# Mutating a minibinder against an Oricola toxin

The binder covered a surface of a toxin from Oricola sp. made up of a helical stretch, adjoining loop residues and nearby strands. It offered exposed hydrophobic side chains among polar and charged ones.

Target sequence (possibly one domain of the toxin): MAKYQFSKLAERDLEDIADYTVMNFGVFKTREYKALLIQSAKTAANFPSIGRPYTTEHGRIFQRFNVGRHVLFYQPTEQGIFIVRVLHLMMDFDQYLD

Starting minibinder, 79 residues: DDDVIERAYSAFEEAAERAGLPEFVDDIVEDLESILSNKDKSEEELKDELARSMKEMTDNPRLLIAAGQFFAALLERRQ

Predicted structure:
């Protein structure tokens, strides 16, 4: 069974996304969007190569999977994936991955 | 489990229709059944091929997620 795990920073990213989404779109849309992000994590855990490779300026390598207005950044593990960040499309990714 | 597979397939069909791609469901299913029937490949090799097939199908994340649930159910049934 494939496993997915969010880093502490990725859990904070999800909380920030939920806070922003509930303020702007309400509770129902927030629950839907969070479910989408969680299902994307489950899909990537089952199929780790669904993402595209992303290499930071310092040479660190991740997989990225675009979901809605956010990008799931993860690394494959022996049992699934480890999700390091969940960042908005418009962010400067290297600032948050290095 | 056939119930899991049927629910996943229905969700996949619905996602494909919403994405404007219902005509590809049968073609994609044939490709995936061919991929899954290859007994010479490891599970990791099959997952990599399925991921490529999904990405060739669409960039739509909801459709990718629905297809992935269907493919995961088929992989479990493969025995």
């Amino acid at each position: 069974m494939a496993k997915y795990q969010f880093s502490k920073l990725a859990e904070r990213d999800l909380e920030d996304i939920a806070d922003y989404t509930v303020m702007n779109f309400g509770v129902f849309k927030t629950r839907e969007y969070k479910a989408l992000l969680i299902q994307s994590a489950k899909t990537a855990a089952n199929f780790p190569s669904i993402g595209r490779p992303y290499t930071t300026e310092h040479g660190r390598i991740f997989q990225r999977f675009n979901v809605g207005r956010h990008v799931l950044f993860y690394q494959p593990t022996e049992q699934g994936i480890f999700i390091v960040r969940v960042l908005h499309l418009m962010m400067d990714f290297d600032q948050y991955l290095d | 489990d056939d119930d899991v597979i049927e629910r996943a397939y229905s969700a996949f069909e619905e996602a494909a229709e919403r994405a404007g791609l219902p005509e590809f469901v049968d073609d994609i299913v044939e490709d995936l059944e061919s991929i899954l029937s290859n007994k010479d490949k490891s599970e990791e090799e099959l997952k990599d091929e399925l991921a490529r097939s999904m990405k060739e199908m669409t960039d739509n994340p909801r459709l990718l997620i629905a297809a992935g649930q269907f493919f995961a159910a088929l992989l479990e049934r493969r025995q």

The target's helical portion included L36, Q39, S40, T43, S49 and I50. F47 and G51 lay in loops, and R52, F65 and V67 on strands. The binder faced them with helices 3 and 4.

All structures here were computed, so every effect on binding is a prediction, not a measurement. A script chose the mutations, and each mutant was compared with the parent, meaning the best design up to then. Mutations always refer to the binder.

## P61A

Binder P61, in helix 4, rested against target V67. With alanine there, predicted affinity increased, and the mutant became the parent. A61 kept the same contact, so the contacts did not explain the gain. Alanine may have suited the helix better while remaining small enough to fit.

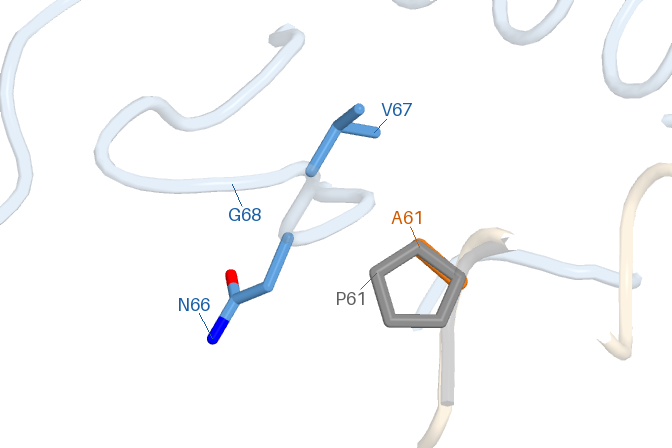
P61A beside target N66, V67 and G68, with the old side chain gray, the new one orange and target residues blue. Throughout, dashed lines are the polar contacts of just the one model drawn; the text goes by what most predictions agree on, which may be fewer bonds.

## K47R+L64H

Binder K47, in helix 3, lay against target N46 and F47, while L64 in helix 4 met target I50 and F65. The modelled interaction got much weaker, and both mutations were dropped. The binder could not be placed reliably. A polar histidine may have suited leucine's hydrophobic site poorly, but arginine could also have been responsible.

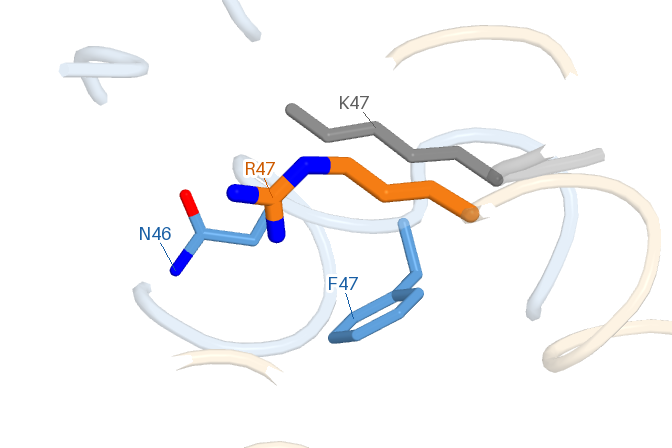
K47R with target N46 and F47.

## K47S+A51L

Both positions were in helix 3, with K47 touching target N46 and F47, and A51 touching target S49 and I50. The pair produced a large predicted loss and was discarded. No trustworthy binding arrangement emerged. Serine may have been too short to replace lysine, or leucine too bulky for alanine's space.

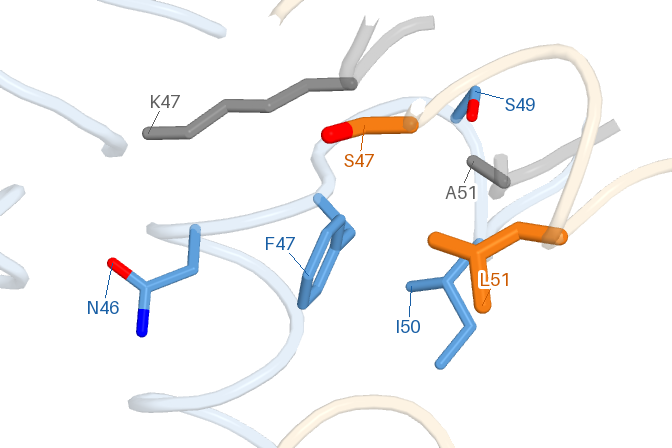
K47S+A51L near target N46, F47, S49 and I50.

## K55R

Binder K55, in helix 3, hydrogen-bonded to the backbone of target S49 and G51 and leaned on target I50. The arginine mutant scored above the parent and replaced it.

R55 kept both hydrogen bonds and now lay against target R52, while binder A51 picked up target F47. Arginine's broad, flat tip offers several hydrogen-bond donors and a surface for stacking, which may have outweighed having two positive charges close together.

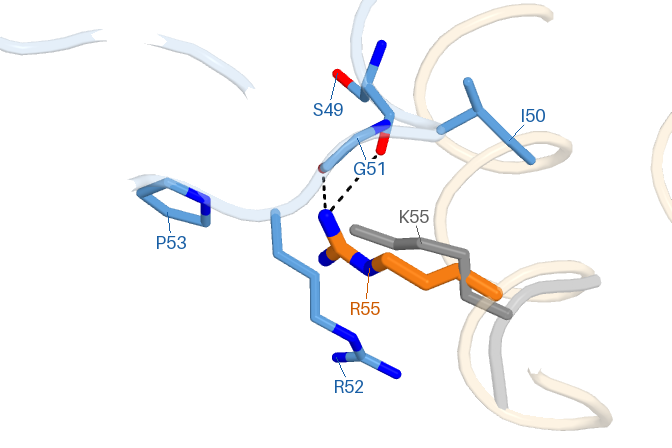
K55R alongside target S49, I50, G51, R52 and P53.

## F24L+I65V

Binder F24, in helix 2, had no persistent target contact, whereas I65 in helix 4 sat against target Q39 and S40. This pair gave a predicted gain and was carried forward.

V65 kept both neighbors, L24 stayed out of the interface, and binder R55 added contact with target I50. The smaller valine may have fitted better against the target helix, although leucine could have helped from within the binder.

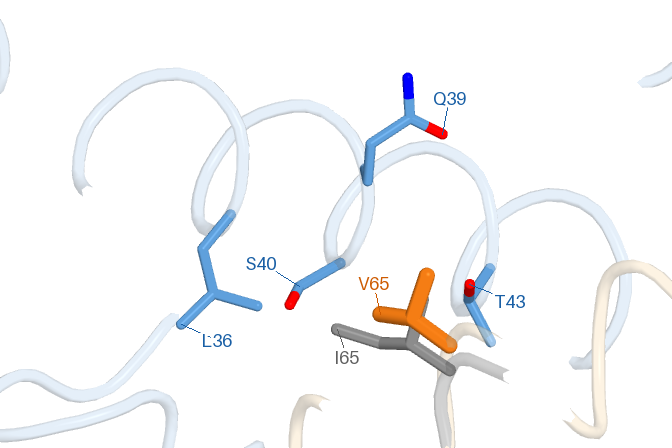
I65V facing target L36, Q39, S40 and T43.

## K47Y+R62W

In this parent, binder K47 touched target F47, and R62 in helix 4 touched target L36. Predicted affinity decreased sharply, so the parent stayed. The modelled placement was too uncertain to read contacts from. Either rigid aromatic ring might have fitted badly where a flexible, charged chain had been.

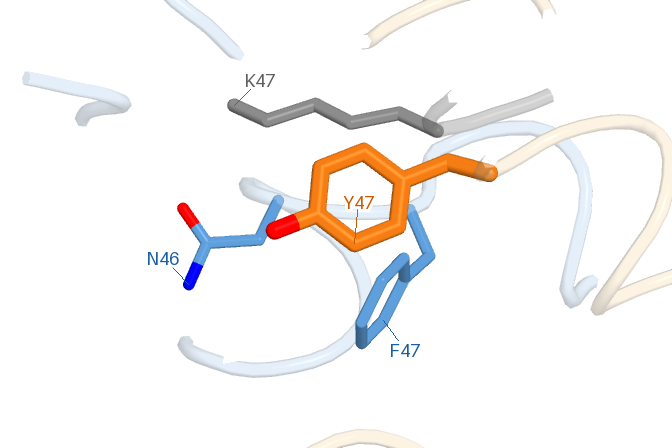
K47Y near target N46 and F47.

## R52K+E56D+A67I+A72Q

Binder R52 and E56 in helix 3, and A67 in helix 4, made no regular contact with the target. A72, also in helix 4, grazed target N46 and F47. The mutant was superior by the score, and all four mutations were kept.

Binder K52 now met target S49, Q72 only brushed target F47, and D56 and I67 had no lasting partners. Meanwhile, binder M54 and L75 lost target F47, and binder D59 lost its salt bridge to target R52. These changes did not clearly explain the gain, and no single mutation could be credited.

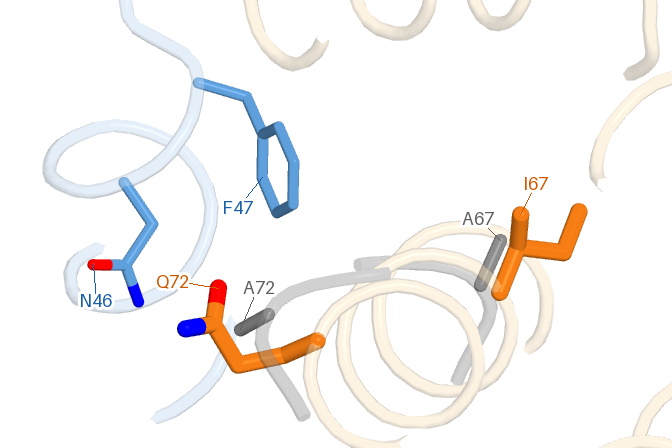
A67I+A72Q with target N46 and F47.

## D48T+A61L

Binder D48, in helix 3, hydrogen-bonded to target S49, and A61 touched target V67. The mutant scored far below the parent and was set aside. It gave no dependable model of the complex. Threonine may have failed to replace aspartate's hydrogen bond, or leucine may have crowded a site that had accommodated proline and alanine.

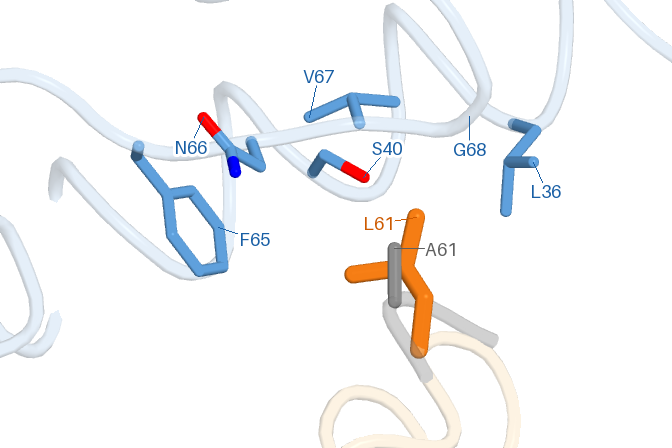
A61L near target L36, S40, F65, N66, V67 and G68.

## E17R+G68M

Binder E17, in helix 1, was not engaged with the target, and G68 in helix 4 only skimmed target F47. The modelled interaction got stronger, making this the new parent.

M68 reached target T43, F47 and I50, while R17 found no stable partner. Binder D56 gained a salt bridge to target R52, and V65 gained target T43. In exchange, binder L50 and A51 lost target F47, and M54 lost target I50. Methionine's flexible, nonpolar chain probably filled space that glycine had left empty, though it was not tested without E17R.

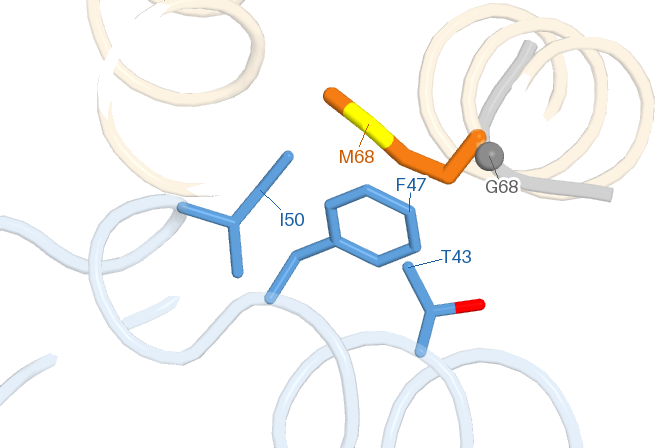
G68M among target T43, F47 and I50.

## L21Q+R62A

Binder L21 sat in a loop without a consistent target contact, and R62 lay against target L36. Predicted affinity was essentially unchanged, and the parent was retained. Q21 remained unengaged, A62 hardly reached target L36, and binder V65 lost target T43. The arginine's contact therefore seemed dispensable, at least in this pairing.

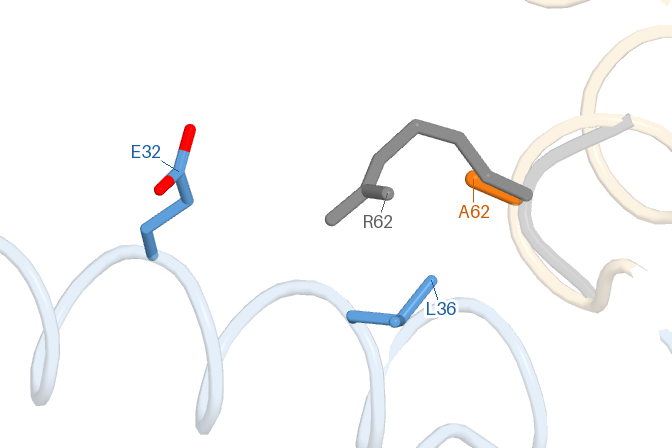
R62A beside target E32 and L36.

## D48Y+R55A

Binder D48 hydrogen-bonded to target S49. R55 bonded to the backbone of target S49 and G51, lay against target I50 and R52, and made a backbone hydrogen bond with that arginine. A large predicted loss followed, and neither mutation was kept.

Y48 touched target S49 without the hydrogen bond, A55 only grazed target I50 and R52, and V65 lost target T43. Removing hydrogen bonds at both positions was the likely cause, with each one's share unknown.

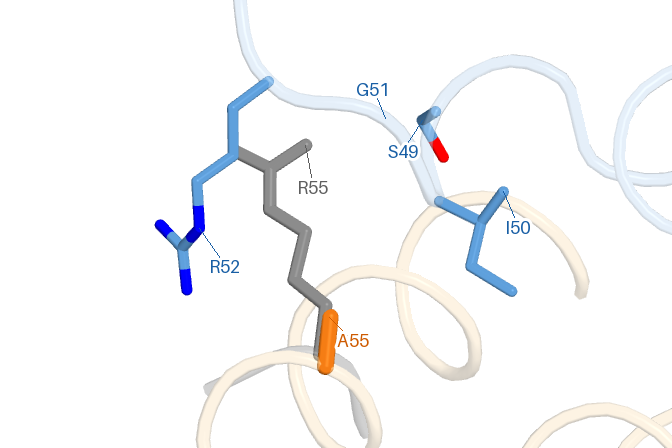
R55A with target S49, I50, G51 and R52.

## Q69A+L74M

Neither of these helix 4 residues held a target contact in the parent, although Q69 had hydrogen-bonded to target Q39 in the starting design. The mutant scored about level with the parent and was not adopted. A69 and M74 were likewise unengaged, consistent with the lack of effect.

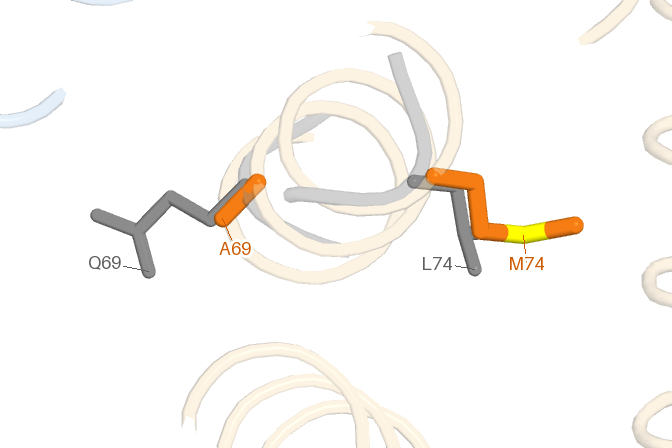
Q69A+L74M, with no target residue close enough to be drawn.

## K47Y

Binder K47, which rested on target F47, was now mutated alone. The mutant was far inferior by the score and was rejected.

Y47 still touched target F47, as Q72 now did too, while V65 lost target T43. The contacts did little to explain so large a drop. Lysine's slim, flexible shape or its charge may have mattered. The result also suggested that K47Y could account for the earlier loss without R62W.

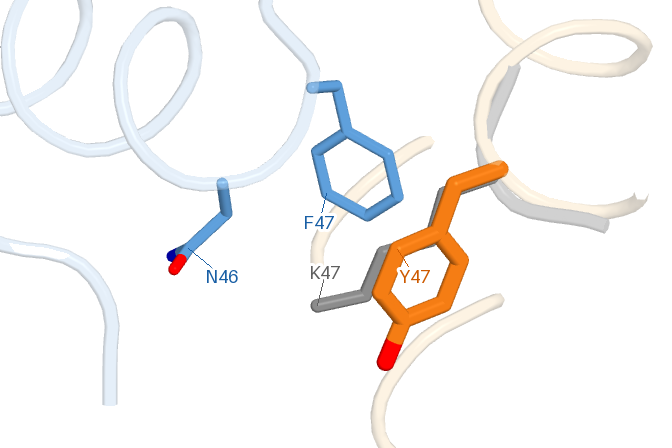
K47Y next to target N46 and F47.

## L50Y+R55W

Binder L50, in helix 3, made only glancing contact with target F47, while R55 held its hydrogen bonds and packing along target S49 to R52. The modelled interaction was about as strong as before, so the parent stood.

Y50 had no lasting target contact. W55 hydrogen-bonded to the backbone of target S49 and I50, kept the backbone bond with target R52, and covered target G51, R52 and P53. Binder K47 bonded to the backbone of target N46, M54 gained target I50, Q72 gained target F47, and V65 lost target T43. Tryptophan, like arginine, combines a flat surface with a hydrogen-bond donor, so positive charge may not have been essential here.

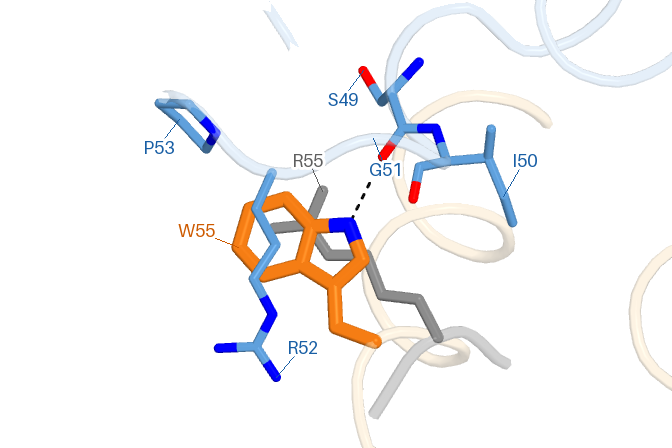
R55W along target S49, I50, G51, R52 and P53.

## D1S+N38K

Binder D1 and N38 were loop residues with no sustained target contact. There was no appreciable predicted gain or loss, and the parent was unchanged. S1 and K38 also stayed out of the interface, which probably explained why the charge changes were tolerated.

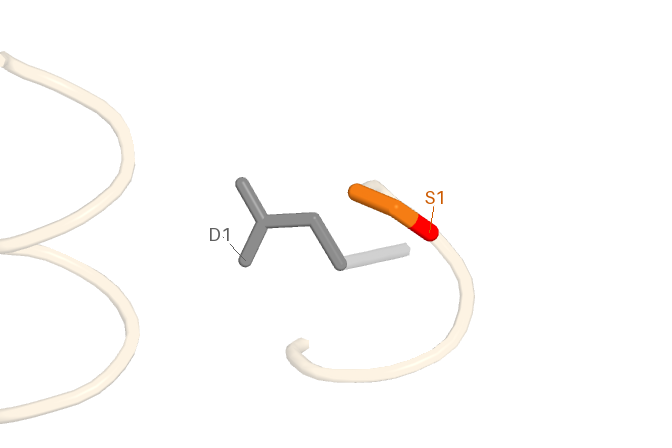
D1S, with no target residue near enough to be shown.

## D48E+V65E

Binder D48 hydrogen-bonded to target S49, and V65 nestled against target Q39, S40 and T43. Predicted affinity decreased steeply, and the pair was discarded.

E48 kept the negative charge but scarcely reached target S49, and E65 retained only target Q39. The longer acid at 48 may have had unsuitable hydrogen-bond geometry, while glutamate at 65 put a charge where nonpolar side chains had fitted. Either could have driven the loss.

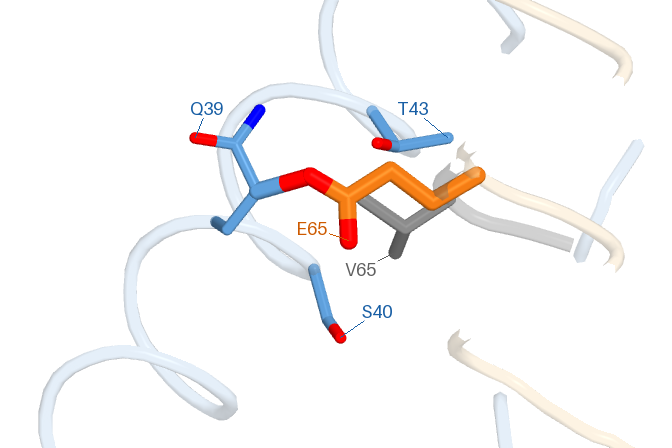
V65E opposite target Q39, S40 and T43.

## What this target wants from a binder

The best design was the E17R+G68M mutant, which also carried P61A, K55R, F24L+I65V and R52K+E56D+A67I+A72Q. It scored far above the starting design, and its interface was predicted with confidence.

Final sequence: DDDVIERAYSAFEEAARRAGLPELVDDIVEDLESILSNKDKSEEELKDELAKSMRDMTDNARLLVAIMQFFQALLERRQ

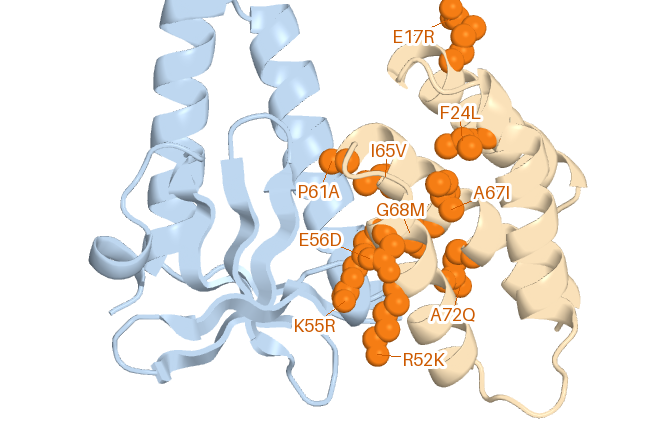
The whole final complex, with the target pale blue, the binder pale orange and side chains that differ from the start as orange spheres.

On binder helix 4, the predictions favored nonpolar side chains sized to their sites: small A61 against target V67, L64 against target I50 and F65, and compact V65 against target Q39, S40 and T43. M68 spanned target T43, F47 and I50, with F71 also covering target F47.

On helix 3, they favored K47 beside target F47, D48 bonding to target S49, and small A51 against target S49 and I50. Position 55 appeared to need a large hydrogen-bond donor for the target's exposed backbone, with arginine preferred to lysine and tryptophan tolerated alongside L50Y. Binder K52 added contact with target S49, and D56 paired with target R52.

The clearest thing to avoid was tyrosine at binder position 47. Every mutant that replaced K47 or D48 brought a large predicted loss, though most carried a second mutation. With that same caveat, the predictions argued against leucine at 51 or 61, alanine at 55, histidine at 64 and glutamate at 65.